Client: The target is an NADPH-dependent FMN reductase-like domain-containing protein from Actinomycetes.

Its sequence is: MNDSAPLIRIVVGSMRPVRVGDQIAAAVSEVIADATGARVEIVDLADLRLPMLDEPAMPAIGNYQNAHTKAWAEIVSEADGIVFVTPQYNGGYPASLKNAIDYLFAEWRDKPALIVSYGGHGGGMSGAQLRSVLEFIGVDLVADNVEITVPRESYGADGRLVDAPEIVQRYADKLETAAKALDRTLAPQA

The starting binder is: NSLLERIAQNDSEDEMAFLMYEVVEKFKNPKLKKQFQEEATDAIIEQKPKDYKEEGRIFLKVLYKFLKEKVPKEEAEEILEVLRKQ

Structure prediction before any mutation:
Amino acid sequence: MNDSAPLIRIVVGSMRPVRVGDQIAAAVSEVIADATGARVEIVDLADLRLPMLDEPAMPAIGNYQNAHTKAWAEIVSEADGIVFVTPQYNGGYPASLKNAIDYLFAEWRDKPALIVSYGGHGGGMSGAQLRSVLEFIGVDLVADNVEITVPRESYGADGRLVDAPEIVQRYADKLETAAKALDRTLAPQA
Amino acid sequence: NSLLERIAQNDSEDEMAFLMYEVVEKFKNPKLKKQFQEEATDAIIEQKPKDYKEEGRIFLKVLYKFLKEKVPKEEAEEILEVLRKQ
């Protein structure tokens, strides 16, 4: 019996100066850790600060030149599964997230993943567009996205969520179902 | 060279990317795979192609030379079969 816990990395897609994606991701991470027993780590694109795609050859060749690309590739490669936490901006997901996706190629093939969208109406258009992109490049997505509605009343005066855990807990059953589906795709073949 | 003609027939950058990936992943010897990846990348950086079609042509020219000079014939044929499916 392999007693090593799998690693799930949660990617925070939002990079706006005042945002709530980090709060949503932190709350989601707790639910996923409880549901799966996986090691859960947060990867915040705001901390990575990837420039606009600057690899001189196509990522599909698999020979990255830049240190930031190699670091990002390692983060994705080391993860047994990825959870994308994304807002809806202008009907879609953020440009920063698309840029991060476009940096890599082989690392996405068959990568187990879950999409968690959020917004005033759950971010469903964002999640659907992200799903179309990730499926095309061969990511192994959990069948249903989790869509978290964030009511206007949830925001404090500073534009942050007053109680992100309470909001996310409203979706705990859906998150636990999705997390267990993700965990099943992480199970190693003996 | 029919391999260069197949590049001219590619309709999109995505098709080129999948072709490159499939070729690279068909290498069985990790040392040869890495050496090819480096040689292809170095050629692309040096020649500064203007678009994905020129990049693809550089990739295939390096591949053809590499397969002929450094890869056992049986493995080279398996890699070339990837190109024939395109």

Consultant: All the structures and binding outcomes we discuss are predicted, not measured.

Client: The first variant is T41H. The binder's Thr41, in helix 3, hydrogen-bonds to the target's Asn63 and rests against both Asn63 and Gln65. What happens?

Consultant: Computed binding goes down sharply. His41 still touches Asn63 and hydrogen-bonds to its backbone, but the target's Gln65 loses contact with both this position and the binder's Ile45. The ring is probably too bulky here. The starting design remains the running best.

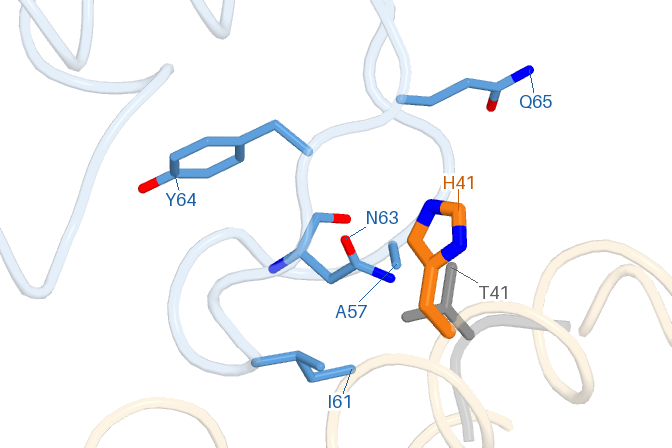
T41H near the target's Asn63 and Gln65, with the old side chain in gray, the new one in orange and target residues in blue. Only one of the repeated predictions is pictured each time, with dashes for its possible hydrogen bonds; the discussion ignores those that don't recur across predictions.

Client: What about F59Y? Phe59, in the binder's helix 4, lies against the target's Ile61.

Consultant: The mutation is predicted to be neutral and is not kept. Tyr59 meets Ile61 too, which suggests that the shared six-membered ring does the work and the hydroxyl adds little.

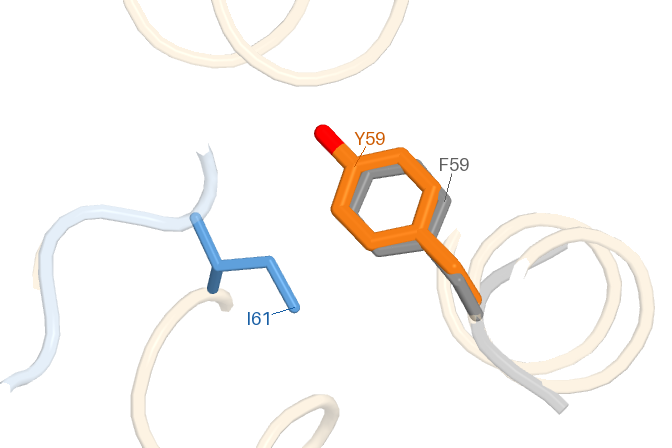
F59Y beside the target's Ile61.

Client: In helix 2, the binder's Met20 touches the target's Met58 and Ile61. How does M20W fare?

Consultant: It is strongly disfavored by the calculation, so Met20 stays. The variant cannot be placed reliably on the target, leaving no new contacts to describe. Possibly a rigid indole cannot fit where a flexible methionine does.

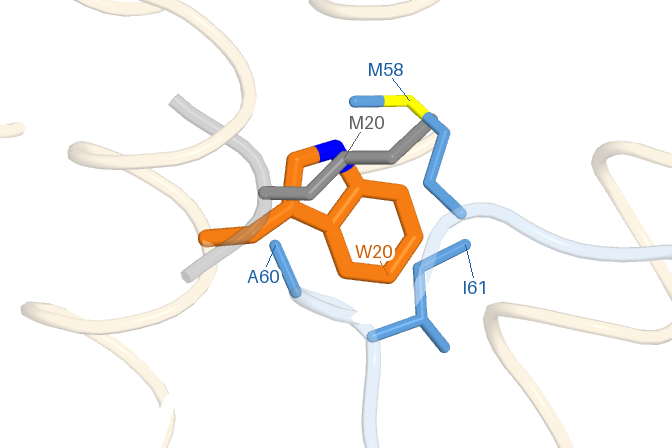
M20W with the target's Met58, Ala60 and Ile61.

Client: T41V returns to the binder threonine that hydrogen-bonds to the target's Asn63 and touches Gln65. What does valine do?

Consultant: Predicted affinity hardly changes, and Thr41 is retained. Val41 gives up the hydrogen bond but contacts the target's Ala57 and Ile61 as well as Asn63 and Gln65. Valine has nearly the same branched shape as threonine, so a compact fit may matter more than that bond.

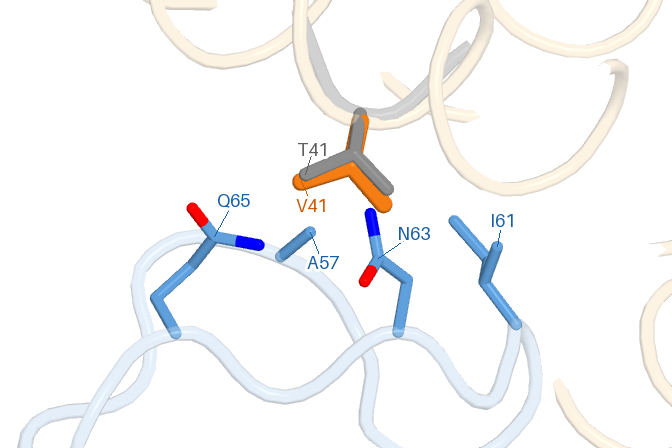
T41V among the target's Ala57, Ile61, Asn63 and Gln65.

Client: The binder's Ala17, in helix 2, sits against the target's Phe105. What comes of A17M?

Consultant: Computed binding stays level, so the alanine remains. Met17 keeps Phe105 and reaches the target's Met58, Pro59 and Ala60, while the binder's Tyr52 also picks up Met58. The added contacts bring no clear gain, perhaps because holding a long side chain still has its own cost.

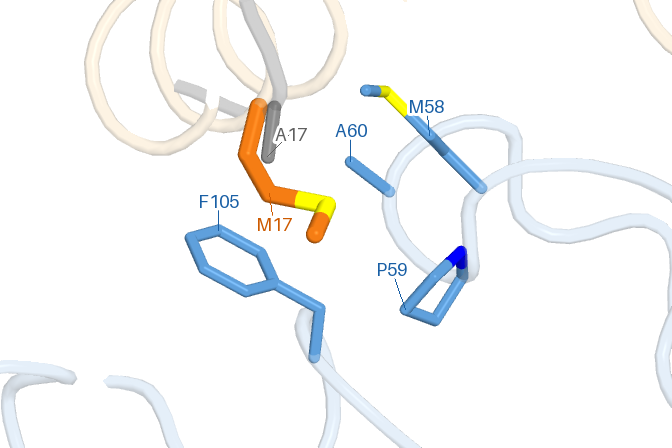
A17M with the target's Met58, Pro59, Ala60 and Phe105.

Client: Next door, the binder's Phe18 contacts the target's Phe105 and Phe136. And F18M?

Consultant: The calculation has no real preference, and Phe18 is kept. Met18 holds on to Phe105 but loses Phe136. Another hydrophobic side chain seems able to stand in for the ring.

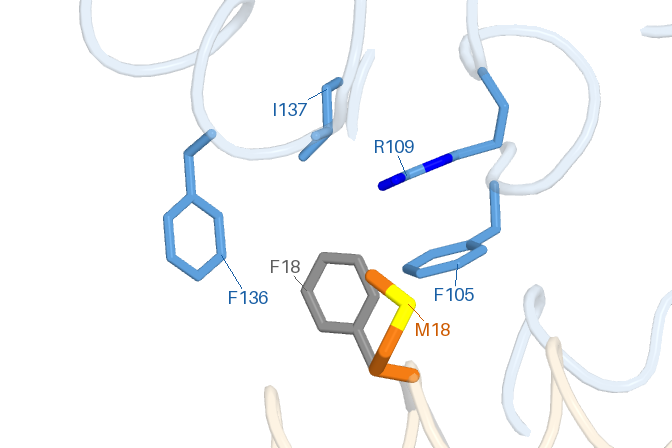
F18M near the target's Phe105, Arg109, Phe136 and Ile137.

Client: Asp11 lies in a binder loop and has no persistent contact with the target. What does D11L do?

Consultant: Predicted affinity increases, and this variant becomes the running best. Leu11 makes no lasting contact either. Elsewhere, the binder's Met20 gains the target's Ala60, while the binder's Glu13 and Met16 ease away from the target's Met58. These contacts do not readily explain the gain. Removing a charge or altering the loop may change how the binder settles.

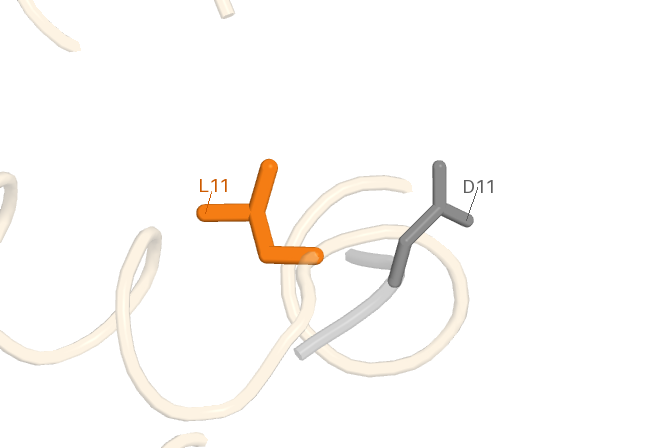
D11L, with the old binder laid onto the new pose and no target residue near enough to draw.

Client: With Leu11 in place, the binder's Glu13, in helix 2, only grazes the target's Met58. How does E13Y compare?

Consultant: The modelled interaction gets stronger, so the running best now carries both D11L and E13Y. Tyr13 settles against Met58. An aromatic face is probably a better partner for methionine's nonpolar, sulfur-containing side chain than a charged carboxylate is.

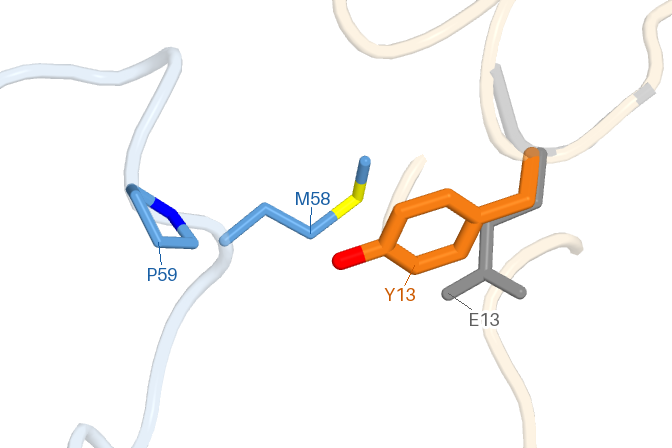
E13Y beside the target's Met58 and Pro59.

Client: The binder's Ile45, in helix 3, leans on the target's Pro56 and Gln65. What is the result of I45S?

Consultant: It is predicted to be deleterious and is dropped. Ser45 only brushes Pro56, and a contact between the binder's Phe18 and the target's Arg109 also disappears. Serine is likely too short and polar to cover the proline ring as isoleucine does.

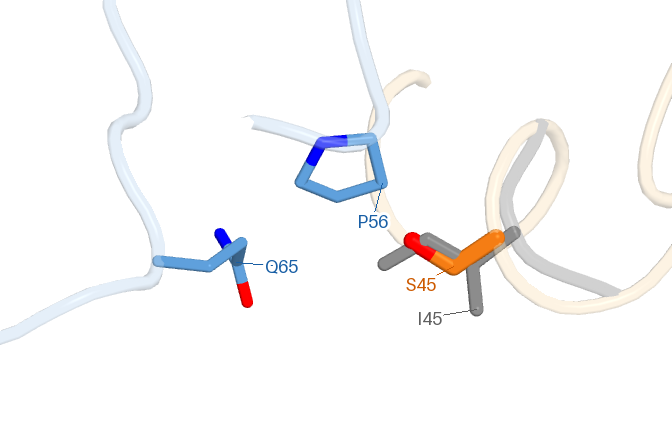
I45S with the target's Pro56 and Gln65.

Client: Its neighbor in the binder, Ile44, touches the target's Ala57. Does I44V make a difference?

Consultant: Computed binding is essentially unchanged, and Ile44 stays. Val44 still reaches Ala57, so the extra carbon of isoleucine appears dispensable.

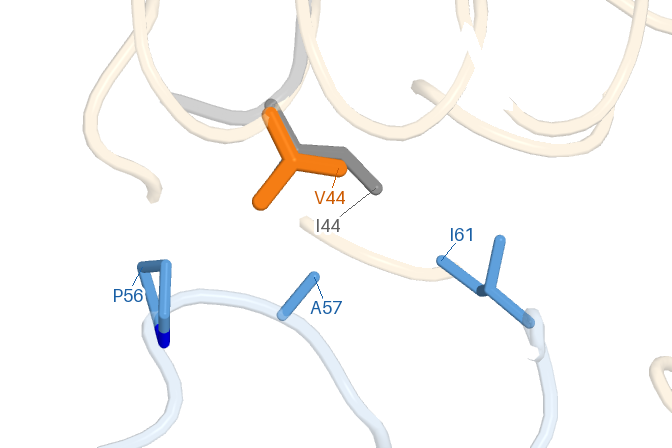
I44V near the target's Pro56, Ala57 and Ile61.

Client: A17S changes the binder alanine that rests on the target's Phe105. How does that come out?

Consultant: This mutation is predicted to be neutral and is not carried forward. Ser17 makes only glancing contact with the target's Met58, Ala60 and Phe105. Since methionine is tolerated too, the position seems fairly indifferent to its side chain.

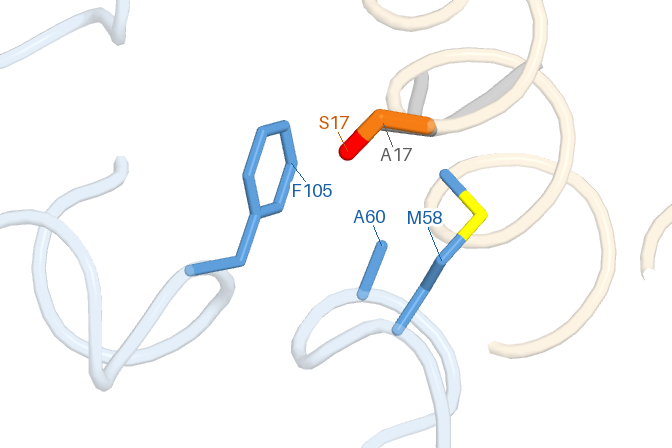
A17S with the target's Met58, Ala60 and Phe105.

Client: What about D14S? The binder's Asp14, in helix 2, lies against the target's Phe136.

Consultant: The modelled interaction is about as strong as before, so Asp14 remains. Ser14 also touches Phe136, suggesting that this contact does not depend on the negative charge.

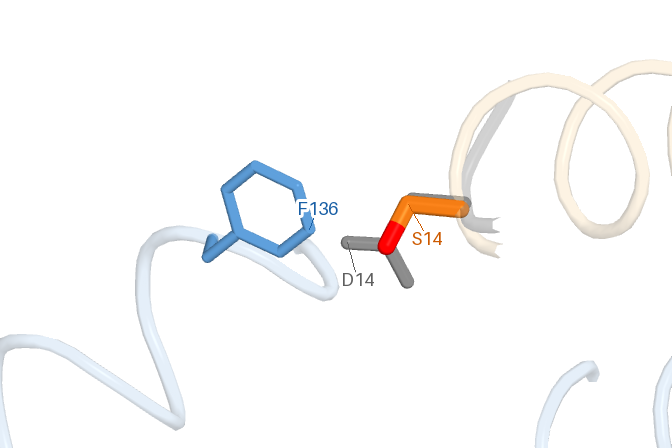
D14S beside the target's Phe136.

Client: The binder's Glu38, in helix 3, just skims the target's Asn63. What happens with E38K?

Consultant: Predicted affinity holds steady, and the running best is unchanged. Lys38 has the same faint contact with Asn63. The position is probably too peripheral for a charge reversal to register.

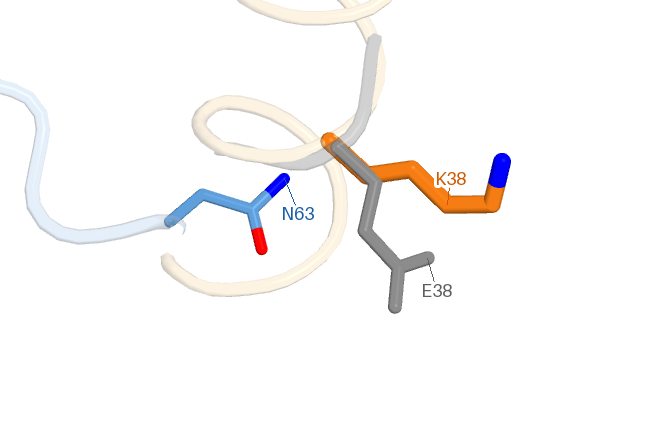
E38K near the target's Asn63.

Client: F59H replaces the binder phenylalanine that sits on the target's Ile61. What is the prediction?

Consultant: Computed binding goes down, so Phe59 stays. His59 touches the target's Met58 and Ile61, and the binder's Gln37 and Thr41 gain packing against the target's Ile61 and Ala57, respectively. However, the binder's Met20 loses the target's Ala60, and the binder's Glu55 no longer packs against Met58. Given that tyrosine is tolerated, histidine may be too small and polar for this hydrophobic patch.

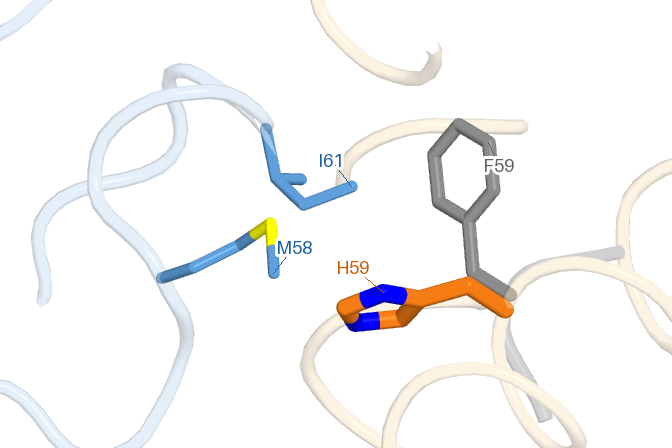
F59H with the target's Met58 and Ile61.

Client: In the running best, Thr41 still hydrogen-bonds to the target's Asn63 and contacts Gln65. How does T41Q do?

Consultant: Predicted affinity decreases steeply, and the mutation is discarded. Gln41 touches the target's Ala57 and Asn63 and hydrogen-bonds to the Asn63 backbone, but loses Gln65, much as histidine does. Taken together, the variants here suggest room for a short, branched side chain, with a hydrogen bond unable to make up for extra length.

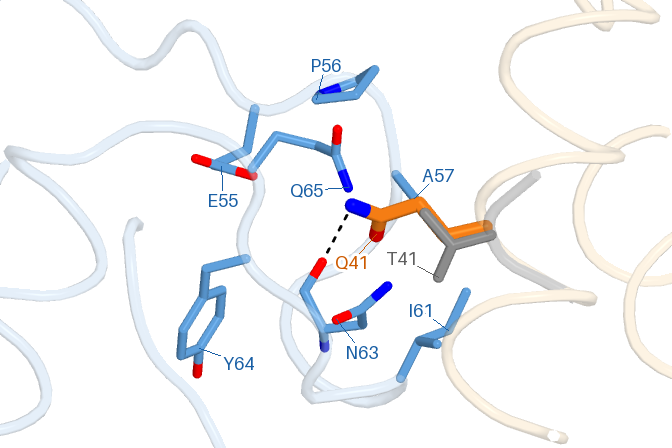
T41Q among the target's Ala57, Ile61, Asn63, Tyr64 and Gln65.

Client: The binder's Glu55, in helix 4, lies against the target's Met58 and hydrogen-bonds to its backbone. What does E55W give?

Consultant: The modelled interaction gets much weaker, so the glutamate is kept. Trp55 still touches Met58, but the hydrogen bond is gone. A carboxylate can accept a bond from a backbone NH, whereas an indole cannot. That loss, the added bulk or both could be responsible.

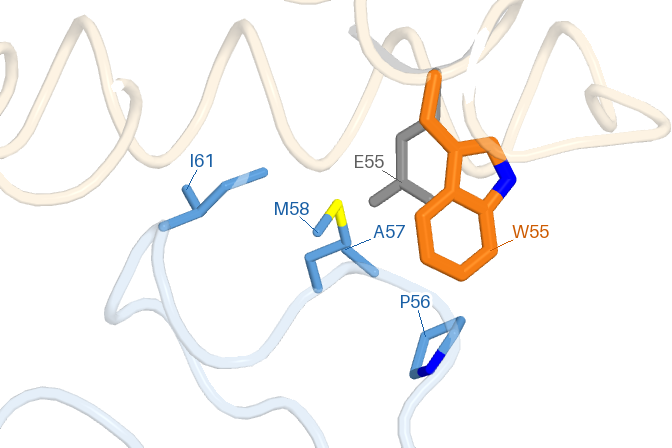
E55W near the target's Pro56, Ala57, Met58 and Ile61.

Client: The binder's Tyr21, in helix 2, spans the target's Phe105, Ala106 and Arg109. How does Y21T fare?

Consultant: It is disfavored by the calculation and is not adopted. Thr21 keeps Phe105 and hydrogen-bonds to the backbone of the target's Ala60, but no longer reaches Ala106 or Arg109. The binder's Phe18 loses Arg109 too. The new bond apparently cannot replace the broad coverage of the ring.

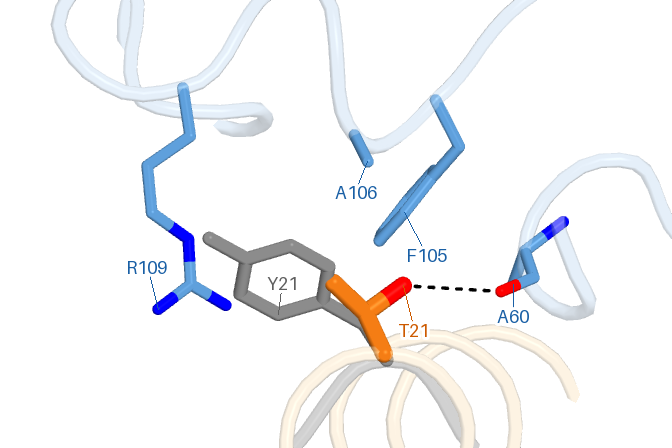
Y21T with the target's Ala60, Phe105, Ala106 and Arg109.

Client: Which design is best overall?

Consultant: The one carrying D11L and E13Y, whose computed binding is far better than that of the starting design. Its interface is predicted with confidence.

Its sequence is: NSLLERIAQNLSYDEMAFLMYEVVEKFKNPKLKKQFQEEATDAIIEQKPKDYKEEGRIFLKVLYKFLKEKVPKEEAEEILEVLRKQ

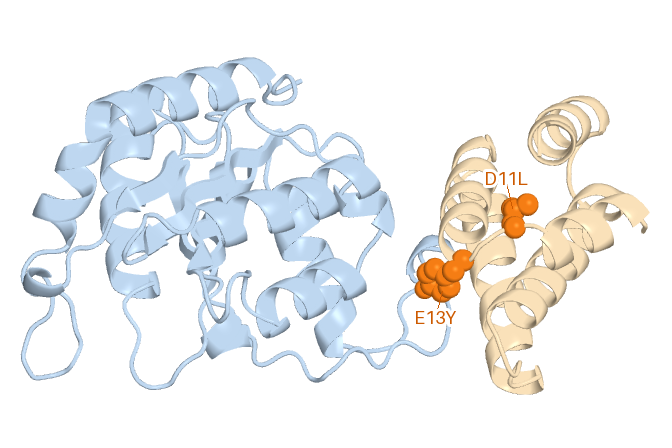
The whole final complex, with the target in pale blue, the binder in pale orange and the side chains changed by D11L and E13Y as orange spheres.

Client: So what does this target want from a binder?

Consultant: The predictions favor nonpolar cover for two patches of the target. One centers on Met58 and Ile61. The binder's Tyr13, Met16 and Met20 meet the methionine, while its Met20 and Phe59 meet the isoleucine. Tyrosine is preferred to glutamate at position 13, flexible methionine suits 20, and phenylalanine or tyrosine suits 59. Alongside, the target's Ala57 and Pro56 take branched hydrophobic residues: isoleucine or valine at binder position 44 and isoleucine at 45.

The other patch includes the target's Phe105, Ala106, Arg109 and Phe136. There the calculation favors a broad ring at binder position 21 and accepts phenylalanine or methionine at 18.

Hydrogen bonds run from the binder's Glu55 to the target's Met58 backbone, from the binder's Gln37 to the target's Ile61 backbone, and from the binder's Thr41 to the target's Asn63. No variant tests Gln37 or Met16, and at position 41 compact shape seems to count for more than the bond. Away from the interface, leucine is favored at binder position 11, for reasons that remain unclear.

Client: And what should a design avoid?

Consultant: The largest predicted penalties come from bigger side chains at binder positions that appear snug: tryptophan at 20 or 55, and histidine or glutamine at 41. Smaller, more polar replacements at 21, 45 and 59 are also disfavored. Positions 14, 17 and 38 tolerate the mutations tried without benefiting, and as A17M shows, extra contacts alone need not raise predicted affinity.